# Reading a minibinder's interface with a HEPN domain protein

The surface our binder covers is mostly helical, with small polar side chains, exposed hydrophobic ones and several lysines. It belongs to a bacterial HEPN domain-containing protein, and a 64-residue minibinder lays two helices against it.

Target sequence: MEDEIKGLSQYRLEKAKLDLEAAKLNYENNLYSQSINRSCYAVFHAVRALLSYERFDSKKHSGIISYFNLNYINAGKIDKKFSKILMSAEKIRINTDYLDFYIVSKEDTKKQIENAEEFIIEIENFIKSNYK

Starting binder: MSEEEKKEIEKEEELKELKFMMAGTLEMIKKTSKSDSADDKETLVLLIEHYIQLVKEYFEMLAQ

Computed backbone of the complex, before any changes:
């Protein structure tokens, strides 16, 4: 049971890191829309890696965001900047997936890579410190 | 238990969960609104957008 939860968490964290590397590669090749999309997926894979330890999952990103906000951010366990990163990632993902003329700047793309990297580091450190 | 009864129980559980999420999000909005920082003002906008999405999901579920 705990091995299965840890395995799922590690898998999702690895997926987050692979998405981040894909985001960086796309950025280096001036593929900003693809890059920012990968950064957003990286953030969601990372947060789902954390939530596996609560045996929580949701098909809707709104459920994932709410659970993280209430149980980690509002509970004082994780700095509120990471709530902003998660909610920003969802807003950007919606814009890139659903708006025909959403333009993605190089600067916004770089910022989302930095945000995703910082988020993954925080999640990994939190897991290491709180779930063994 | 019939399939109809299972669906109604799941609907009631989802509605309860959404109301809990809405209430918690409102608490975070209230707490964040007390700050003057630019970061917190940006976070407040995102929290309000998130709350609106939860309300939308609540009424969509209620209508099922």
């Amino acid at each position: 049971m705990e091995d299965e939860i840890k395995g799922l968490s590690q898998y999702r964290l690895e997926k987050a890191k692979l998405d981040l590397e894909a985001a960086k590669l796309n950025y280096e090749n001036n593929l900003y829309s693809q890059s920012i999309n990968r950064s957003c997926y990286a953030v969601f894979h990372a947060v789902r890696a954390l939530l596996s330890y609560e045996r929580f999952d949701s098909k809707k990103h709104s459920g994932i965001i709410s659970y993280f906000n209430l149980n980690y951010i509002n509970a004082g366990k994780i700095d509120k900047k990471f709530s902003k990163i998660l909610m920003s990632a969802e807003k950007i993902r919606i814009n890139t997936d659903y708006l025909d003329f959403y333009i993605v700047s190089k600067e916004d793309t770089k910022k989302q890579i930095e945000n995703a990297e910082e988020f993954i580091i925080e999640i990994e450190n939190f897991i290491k410190s709180n779930y063994k | 238990m019939s399939e109809e009864e299972k669906k109604e129980i799941e609907k009631e559980e989802e509605l309860k969960e959404l109301k809990f999420m809405m209430a918690g999000t409102l608490e975070m909005i209230k707490k964040t609104s007390k700050s003057d920082s630019a970061d917190d003002k940006e976070t407040l906008v995102l929290l309000i957008e998130h709350y609106i999405q939860l309300v939308k999901e609540y009424f969509e579920m209620l209508a099922q």

All structures and outcomes here are model predictions, with no experimental test behind them.

Initially, the binder's first helix lies against target Gly63, Ser66, Asn69, Leu70, Ile73 and Asn74. Its second runs from target Lys80 and Lys84, past Met87 and Lys91, to Ser62, Ile65 and Ser66. Each variant makes swaps in the best binder so far, the parent, and is compared with it.

## 1. F20K/E27D/T43W

Is F20K/E27D/T43W likely to be harmful to binding?

Result: No, likely beneficial, and this variant becomes the parent.

Binder Thr43 only grazes target Lys84 and Met87. Trp43 packs against target Ile73, Lys80, Ser83 and Lys84, and hydrogen-bonds to Ser83. A broad indole suits the hydrocarbon stems of lysines, so it plausibly helps, though the swaps arrive together. Binder Lys20 gives up phenylalanine's packing on target Leu70, while Asp27, like the glutamate before it, hardly reaches target Asn74.

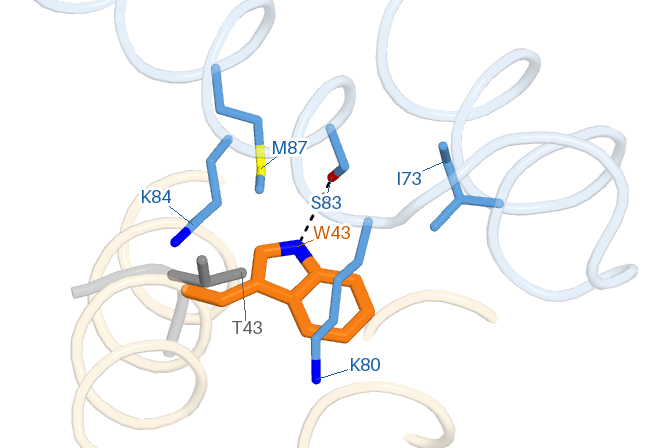
T43W beside target Ile73, Lys80, Ser83 and Lys84, with the old side chain gray, the new one orange and target residues blue. Only one of the repeated predictions is pictured each time, with dashes for its possible hydrogen bonds; the description keeps to bonds found in a majority of the models.

## 2. M21Q

Does M21Q make this a better binder?

Result: No, it is predicted to be about the same, so the parent stays.

Binder Met21 packs on target Gly63 and Ser66; glutamine keeps only Ser66. A polar side chain of similar length apparently serves about as well here.

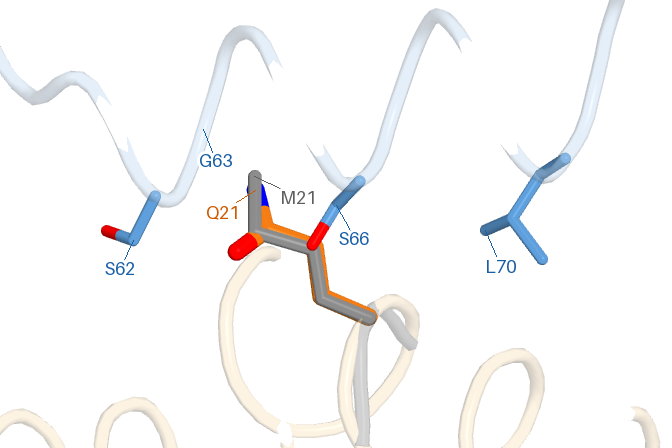
M21Q near target Gly63 and Ser66.

## 3. E49S/H50D/L54F

Would E49S/H50D/L54F be expected to raise or lower binding?

Result: Lower it, most likely, and by a lot.

Binder Ser49 loses glutamate's salt bridge to target Lys91. Binder His50 packs on target Ser62, Ile65 and Met87 and hydrogen-bonds to Ser66, whereas Asp50 keeps only Met87. Binder Phe54 gains packing on target Ser62 and Ser66, apparently too little to compensate.

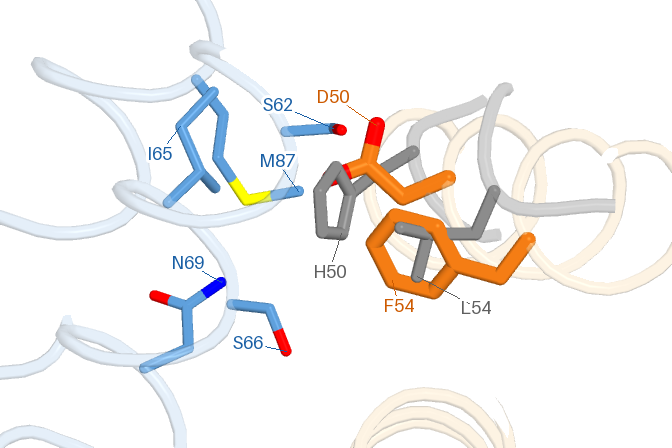
H50D and L54F near target Ser62, Ile65, Ser66 and Met87.

## 4. W43N

Where does W43N stand relative to the parent?

Result: Far behind it in predicted binding.

Binder Asn43 merely brushes target Lys80, Ser83, Lys84 and Met87, losing tryptophan's packing and its hydrogen bond to Ser83. This lone swap shows how much the parent depends on Trp43, probably because a small amide cannot span that surface.

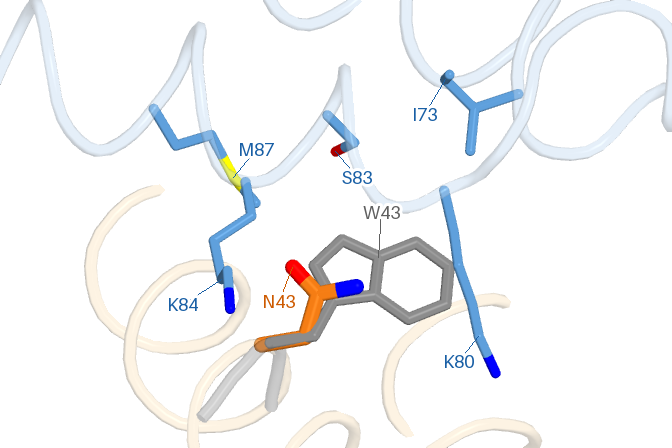
W43N beside target Ile73, Lys80, Ser83 and Lys84.

## 5. D40E/L46I/L47K

Does D40E/L46I/L47K cost us any binding?

Result: Yes, a large loss is predicted.

No reliable bound arrangement emerges, so we cannot read new contacts. In the parent, binder Asp40 pairs with target Lys80, and binder Leu46 and Leu47 pack on target Met87. Branching close to the backbone at 46, or charge at 47, could spoil that hydrophobic fit.

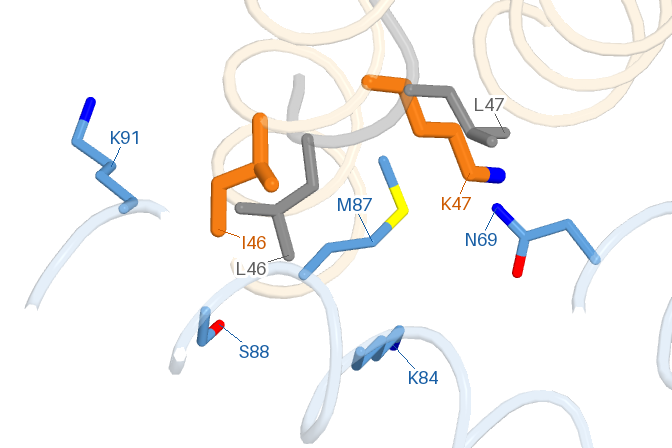
L46I and L47K near target Lys84 and Met87.

## 6. H50N

Would H50N leave the binder binding any differently from the parent?

Result: Yes, more weakly, by prediction.

Binder Asn50 retains target Ile65 but loses Ser62, Met87 and the hydrogen bond to Ser66. Binder Thr25 picks up a bond to that serine, yet the variant still trails. Asparagine is probably too short to replace the ring.

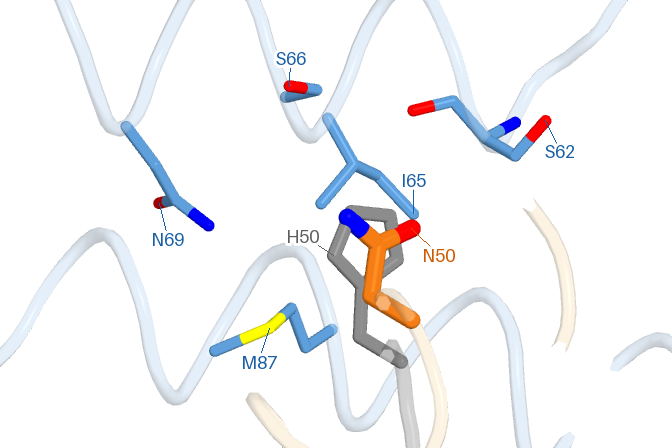
H50N among target Ser62, Ile65, Ser66 and Met87.

## 7. L54A

Is L54A likely to be harmful to binding?

Result: Yes, likely harmful.

Binder Leu54 only skims target Ser62 and Ser66, and alanine makes no lasting contact. So small a change hardly explains the outcome; leucine may also support the binder's own fold.

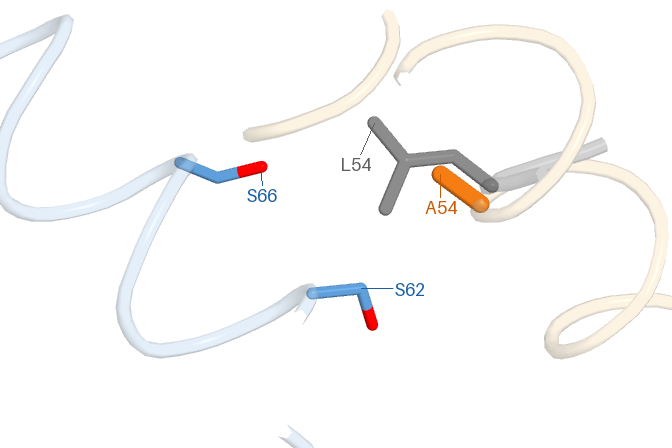
L54A near target Ser62 and Ser66.

## 8. D27S/L46T/H50L

Does D27S/L46T/H50L make this a better binder?

Result: No, a much worse one is predicted.

Binder Leu50 packs on target Ser62, Ser66 and Met87, but loses Ile65 and cannot make histidine's hydrogen bond. Binder Thr46 keeps target Met87 but lets go of Lys84, and binder Ser27 drifts from target Asn74. The salt bridge from binder Glu42 to target Lys84 also goes. The damage may be shared.

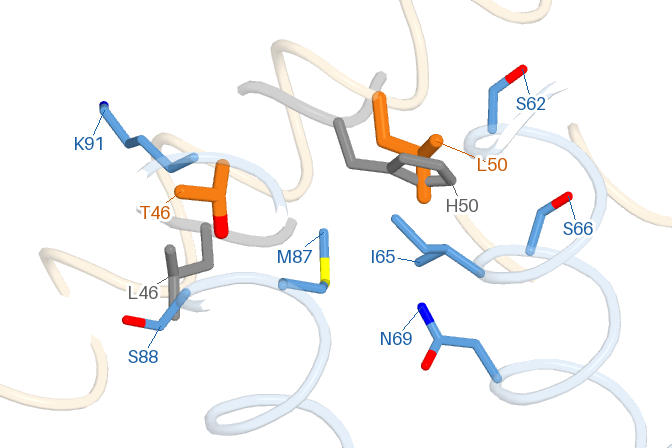
H50L and L46T near target Ser62, Ile65, Ser66 and Met87.

## 9. M21V/D27I/L46K

Would M21V/D27I/L46K be expected to raise or lower binding?

Result: Lower it sharply, most likely.

The complex cannot be modelled with confidence. Replacing binder Leu46 with lysine would put positive charge near target Lys84 and Lys91, a plausible source of repulsion. However, binder Val21 and Ile27 both suit a helix less well than many side chains and may contribute.

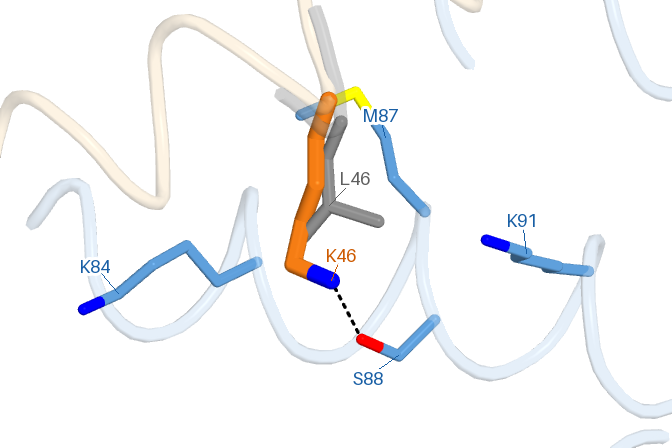
L46K near target Lys84, Met87 and Lys91.

## 10. E57Q

Where does E57Q stand relative to the parent?

Result: Behind it in computed binding.

Binder Glu57 and Gln57 both hydrogen-bond to target Ser62, so the contacts leave this unexplained. The lost negative charge may matter, with target Lys60 nearby.

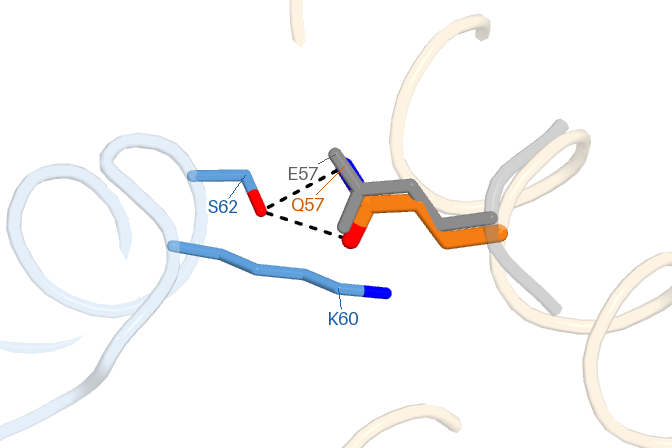
E57Q near target Lys60 and Ser62.

## 11. K20H/L47Q/H50S

Does K20H/L47Q/H50S cost us any binding?

Result: Yes, the predicted cost is heavy.

Binder Gln47 scarcely meets target Met87, where leucine packs. Binder Ser50 only brushes target Ile65 and Met87 and loses the bond to Ser66. Binder His20 stays as marginal to target Leu70 as lysine is. Thinner packing around Met87 is a likely contributor.

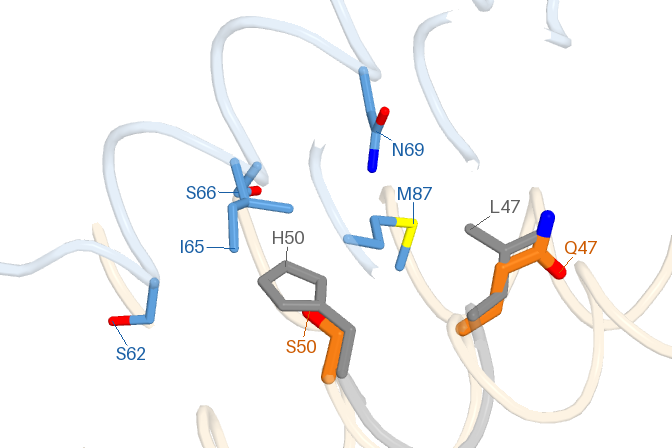
H50S and L47Q near target Ile65, Ser66 and Met87.

## 12. K41R/W43Y/E49D

Would K41R/W43Y/E49D leave the binder binding any differently?

Result: Yes, it is expected to bind more weakly.

Binder Tyr43 preserves much of tryptophan's role, including the bond to target Ser83, but trades Ile73 for Met87. Binder Asp49 keeps the salt bridge to target Lys91 without glutamate's packing. Neither lysine nor arginine at binder position 41 holds the target. The smaller ring, the shorter acid or both could be responsible.

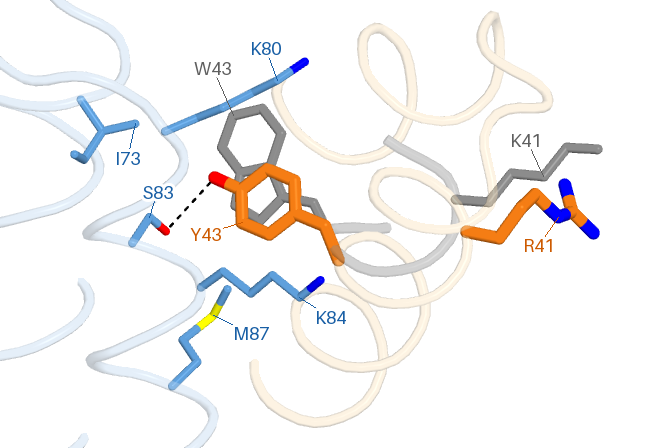
W43Y and K41R, shown with target Ile73, Lys80, Ser83, Lys84 and Met87.

## 13. M28Q/L46E/L54M

Is M28Q/L46E/L54M likely to be harmful to binding?

Result: Yes, likely very harmful.

The model finds no trustworthy placement. The swaps alter binder Met28, which packs on target Asn69 and Asn74, along with binder Leu46 and Leu54. An acid at 46 might seem to suit the target's lysines, but it would also face hydrophobic Met87. We cannot single out a cause.

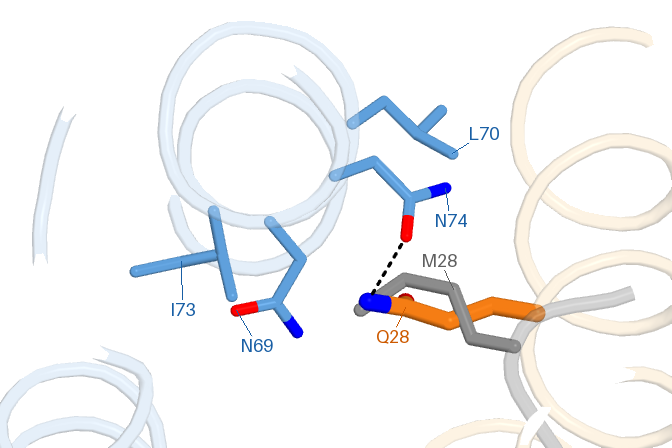
M28Q near target Asn69, Leu70, Ile73 and Asn74.

## 14. H50W

Does H50W make this a better binder?

Result: No, the prediction is far worse.

Like histidine, binder Trp50 packs on target Ser62, Ile65 and Met87 and hydrogen-bonds to Ser66. Binder Glu14 even gains a salt bridge to target Lys60. These contacts do not explain the drop; perhaps the larger ring fits only with strain.

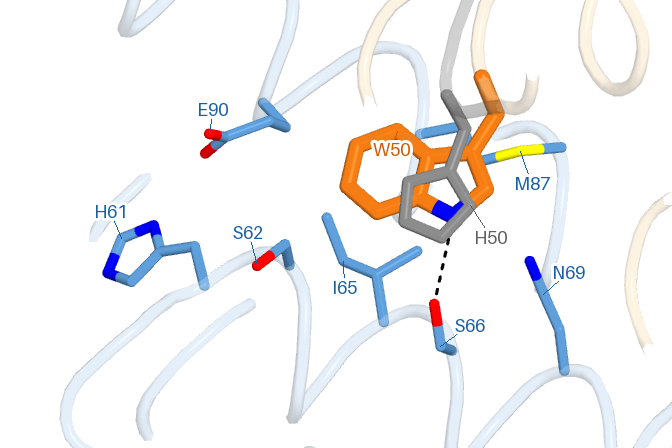
H50W among target Ser62, Ile65, Ser66 and Met87.

## 15. D40E/E42D/L46M

Would D40E/E42D/L46M be expected to raise or lower binding?

Result: Lower it, most likely.

Binder Glu40 and Asp42 preserve the salt bridges to target Lys80 and Lys84, respectively, and binder Met46 packs on target Lys84 and Met87 as leucine does. The contacts offer no clear cause, though matching charge and hydrophobicity may still miss the preferred shape.

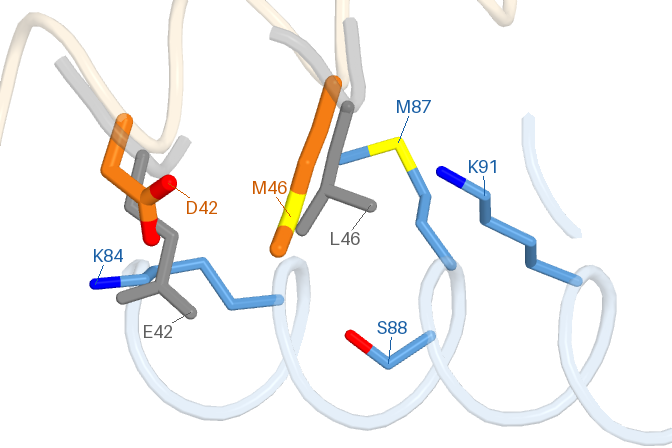
L46M and E42D near target Lys84 and Met87.

## 16. Y51F

Where does Y51F stand relative to the parent?

Result: Ahead of it in predicted binding, and it becomes the new parent.

Neither tyrosine nor phenylalanine at binder position 51 makes steady contact with the target, so the interface does not explain the gain. Removing the hydroxyl might improve packing between the binder's own helices.

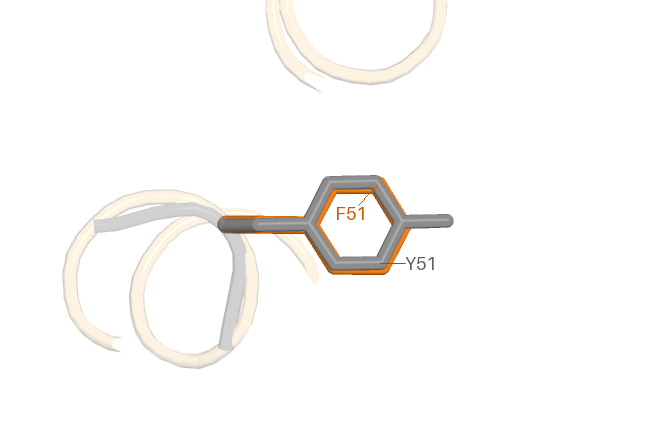
Y51F, with no target residue close enough to be drawn.

## 17. E42D/W43N/E57Q

Does E42D/W43N/E57Q cost us any binding?

Result: Yes, much is predicted to be lost.

Binder Asp42 still pairs with target Lys84, and binder Gln57 still bonds to target Ser62. Binder Asn43, however, loses tryptophan's packing and its bond to target Ser83, while binder His50 slips off target Met87. W43N and E57Q each set back the earlier parent alone, so both probably contribute.

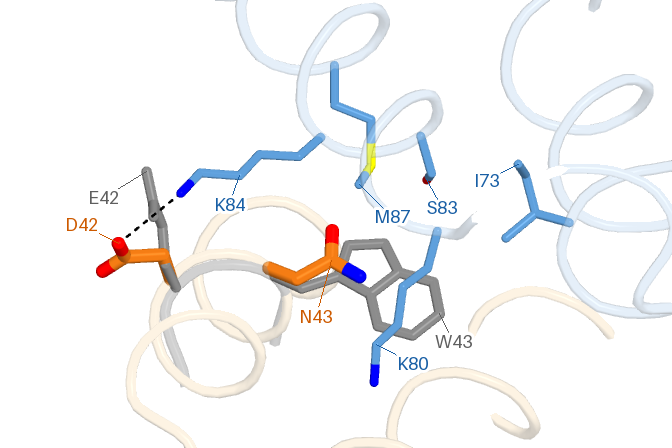
W43N and E42D near target Lys80, Ser83 and Lys84.

## 18. M21Q/W43Y/E49D

Would M21Q/W43Y/E49D leave the binder binding any differently?

Result: Yes, more weakly, according to the model.

Binder Gln21 loses target Gly63, binder Tyr43 again exchanges target Ile73 for Met87, and binder Asp49 pairs with target Lys91 without packing on it. Since M21Q alone is about neutral in the earlier parent, suspicion falls on W43Y/E49D, the pair shared with variant 12.

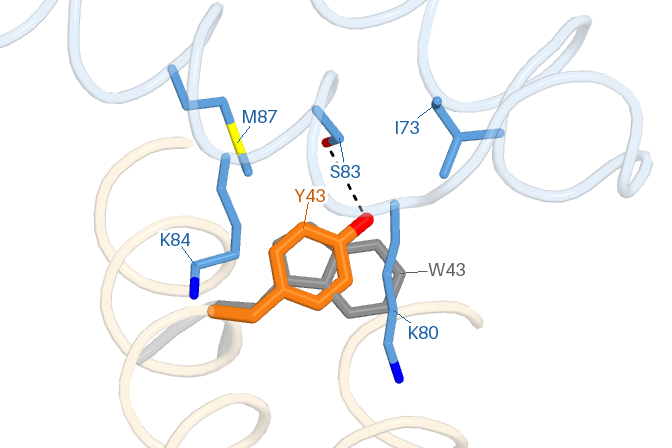
W43Y beside target Ile73, Lys80, Ser83, Lys84 and Met87.

## What this target wants from a binder

The best design is variant 16, carrying F20K/E27D/T43W/Y51F. It is predicted to bind far better than the starting binder, with a confidently modelled interface.

Final binder: MSEEEKKEIEKEEELKELKKMMAGTLDMIKKTSKSDSADDKEWLVLLIEHFIQLVKEYFEMLAQ

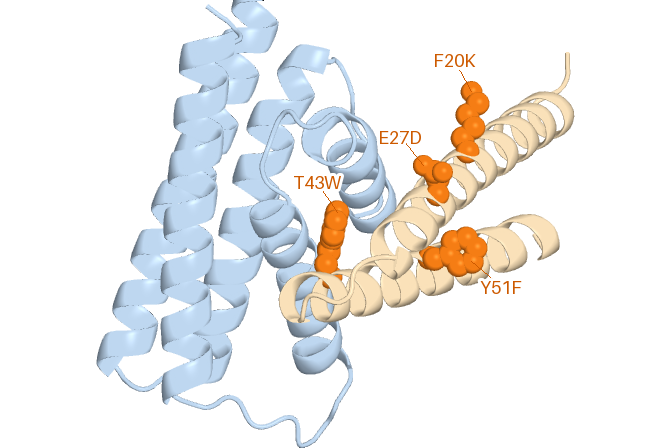
The final complex, with the target pale blue, the binder pale orange and side chains that differ from the start as orange spheres.

The predictions favor an interface carried mainly by the binder's second helix. Binder position 43 wants a broad aromatic, with tryptophan the best tried, covering target Ile73, Lys80 and Lys84 and bonding to Ser83. Position 50 wants histidine's compact, polar ring against target Ser62, Ile65, Ser66 and Met87; asparagine and tryptophan each fare worse alone.

Leucines at binder positions 46 and 47 are favored over target Met87, although their replacements all come with other swaps. Around them, binder Asp39, Asp40, Glu42 and Glu49 pair with target Lys80, Lys84 and Lys91, and binder Glu57 is preferred to glutamine beside target Ser62. Phenylalanine is favored at binder position 51, away from the target, and leucine over alanine at 54. On the first helix, Met28 supplies packing, while position 21 tolerates glutamine.

The predictions argue against shrinking binder position 43, replacing His50, neutralizing Glu57, or putting polar or charged side chains where the leucines meet target Met87.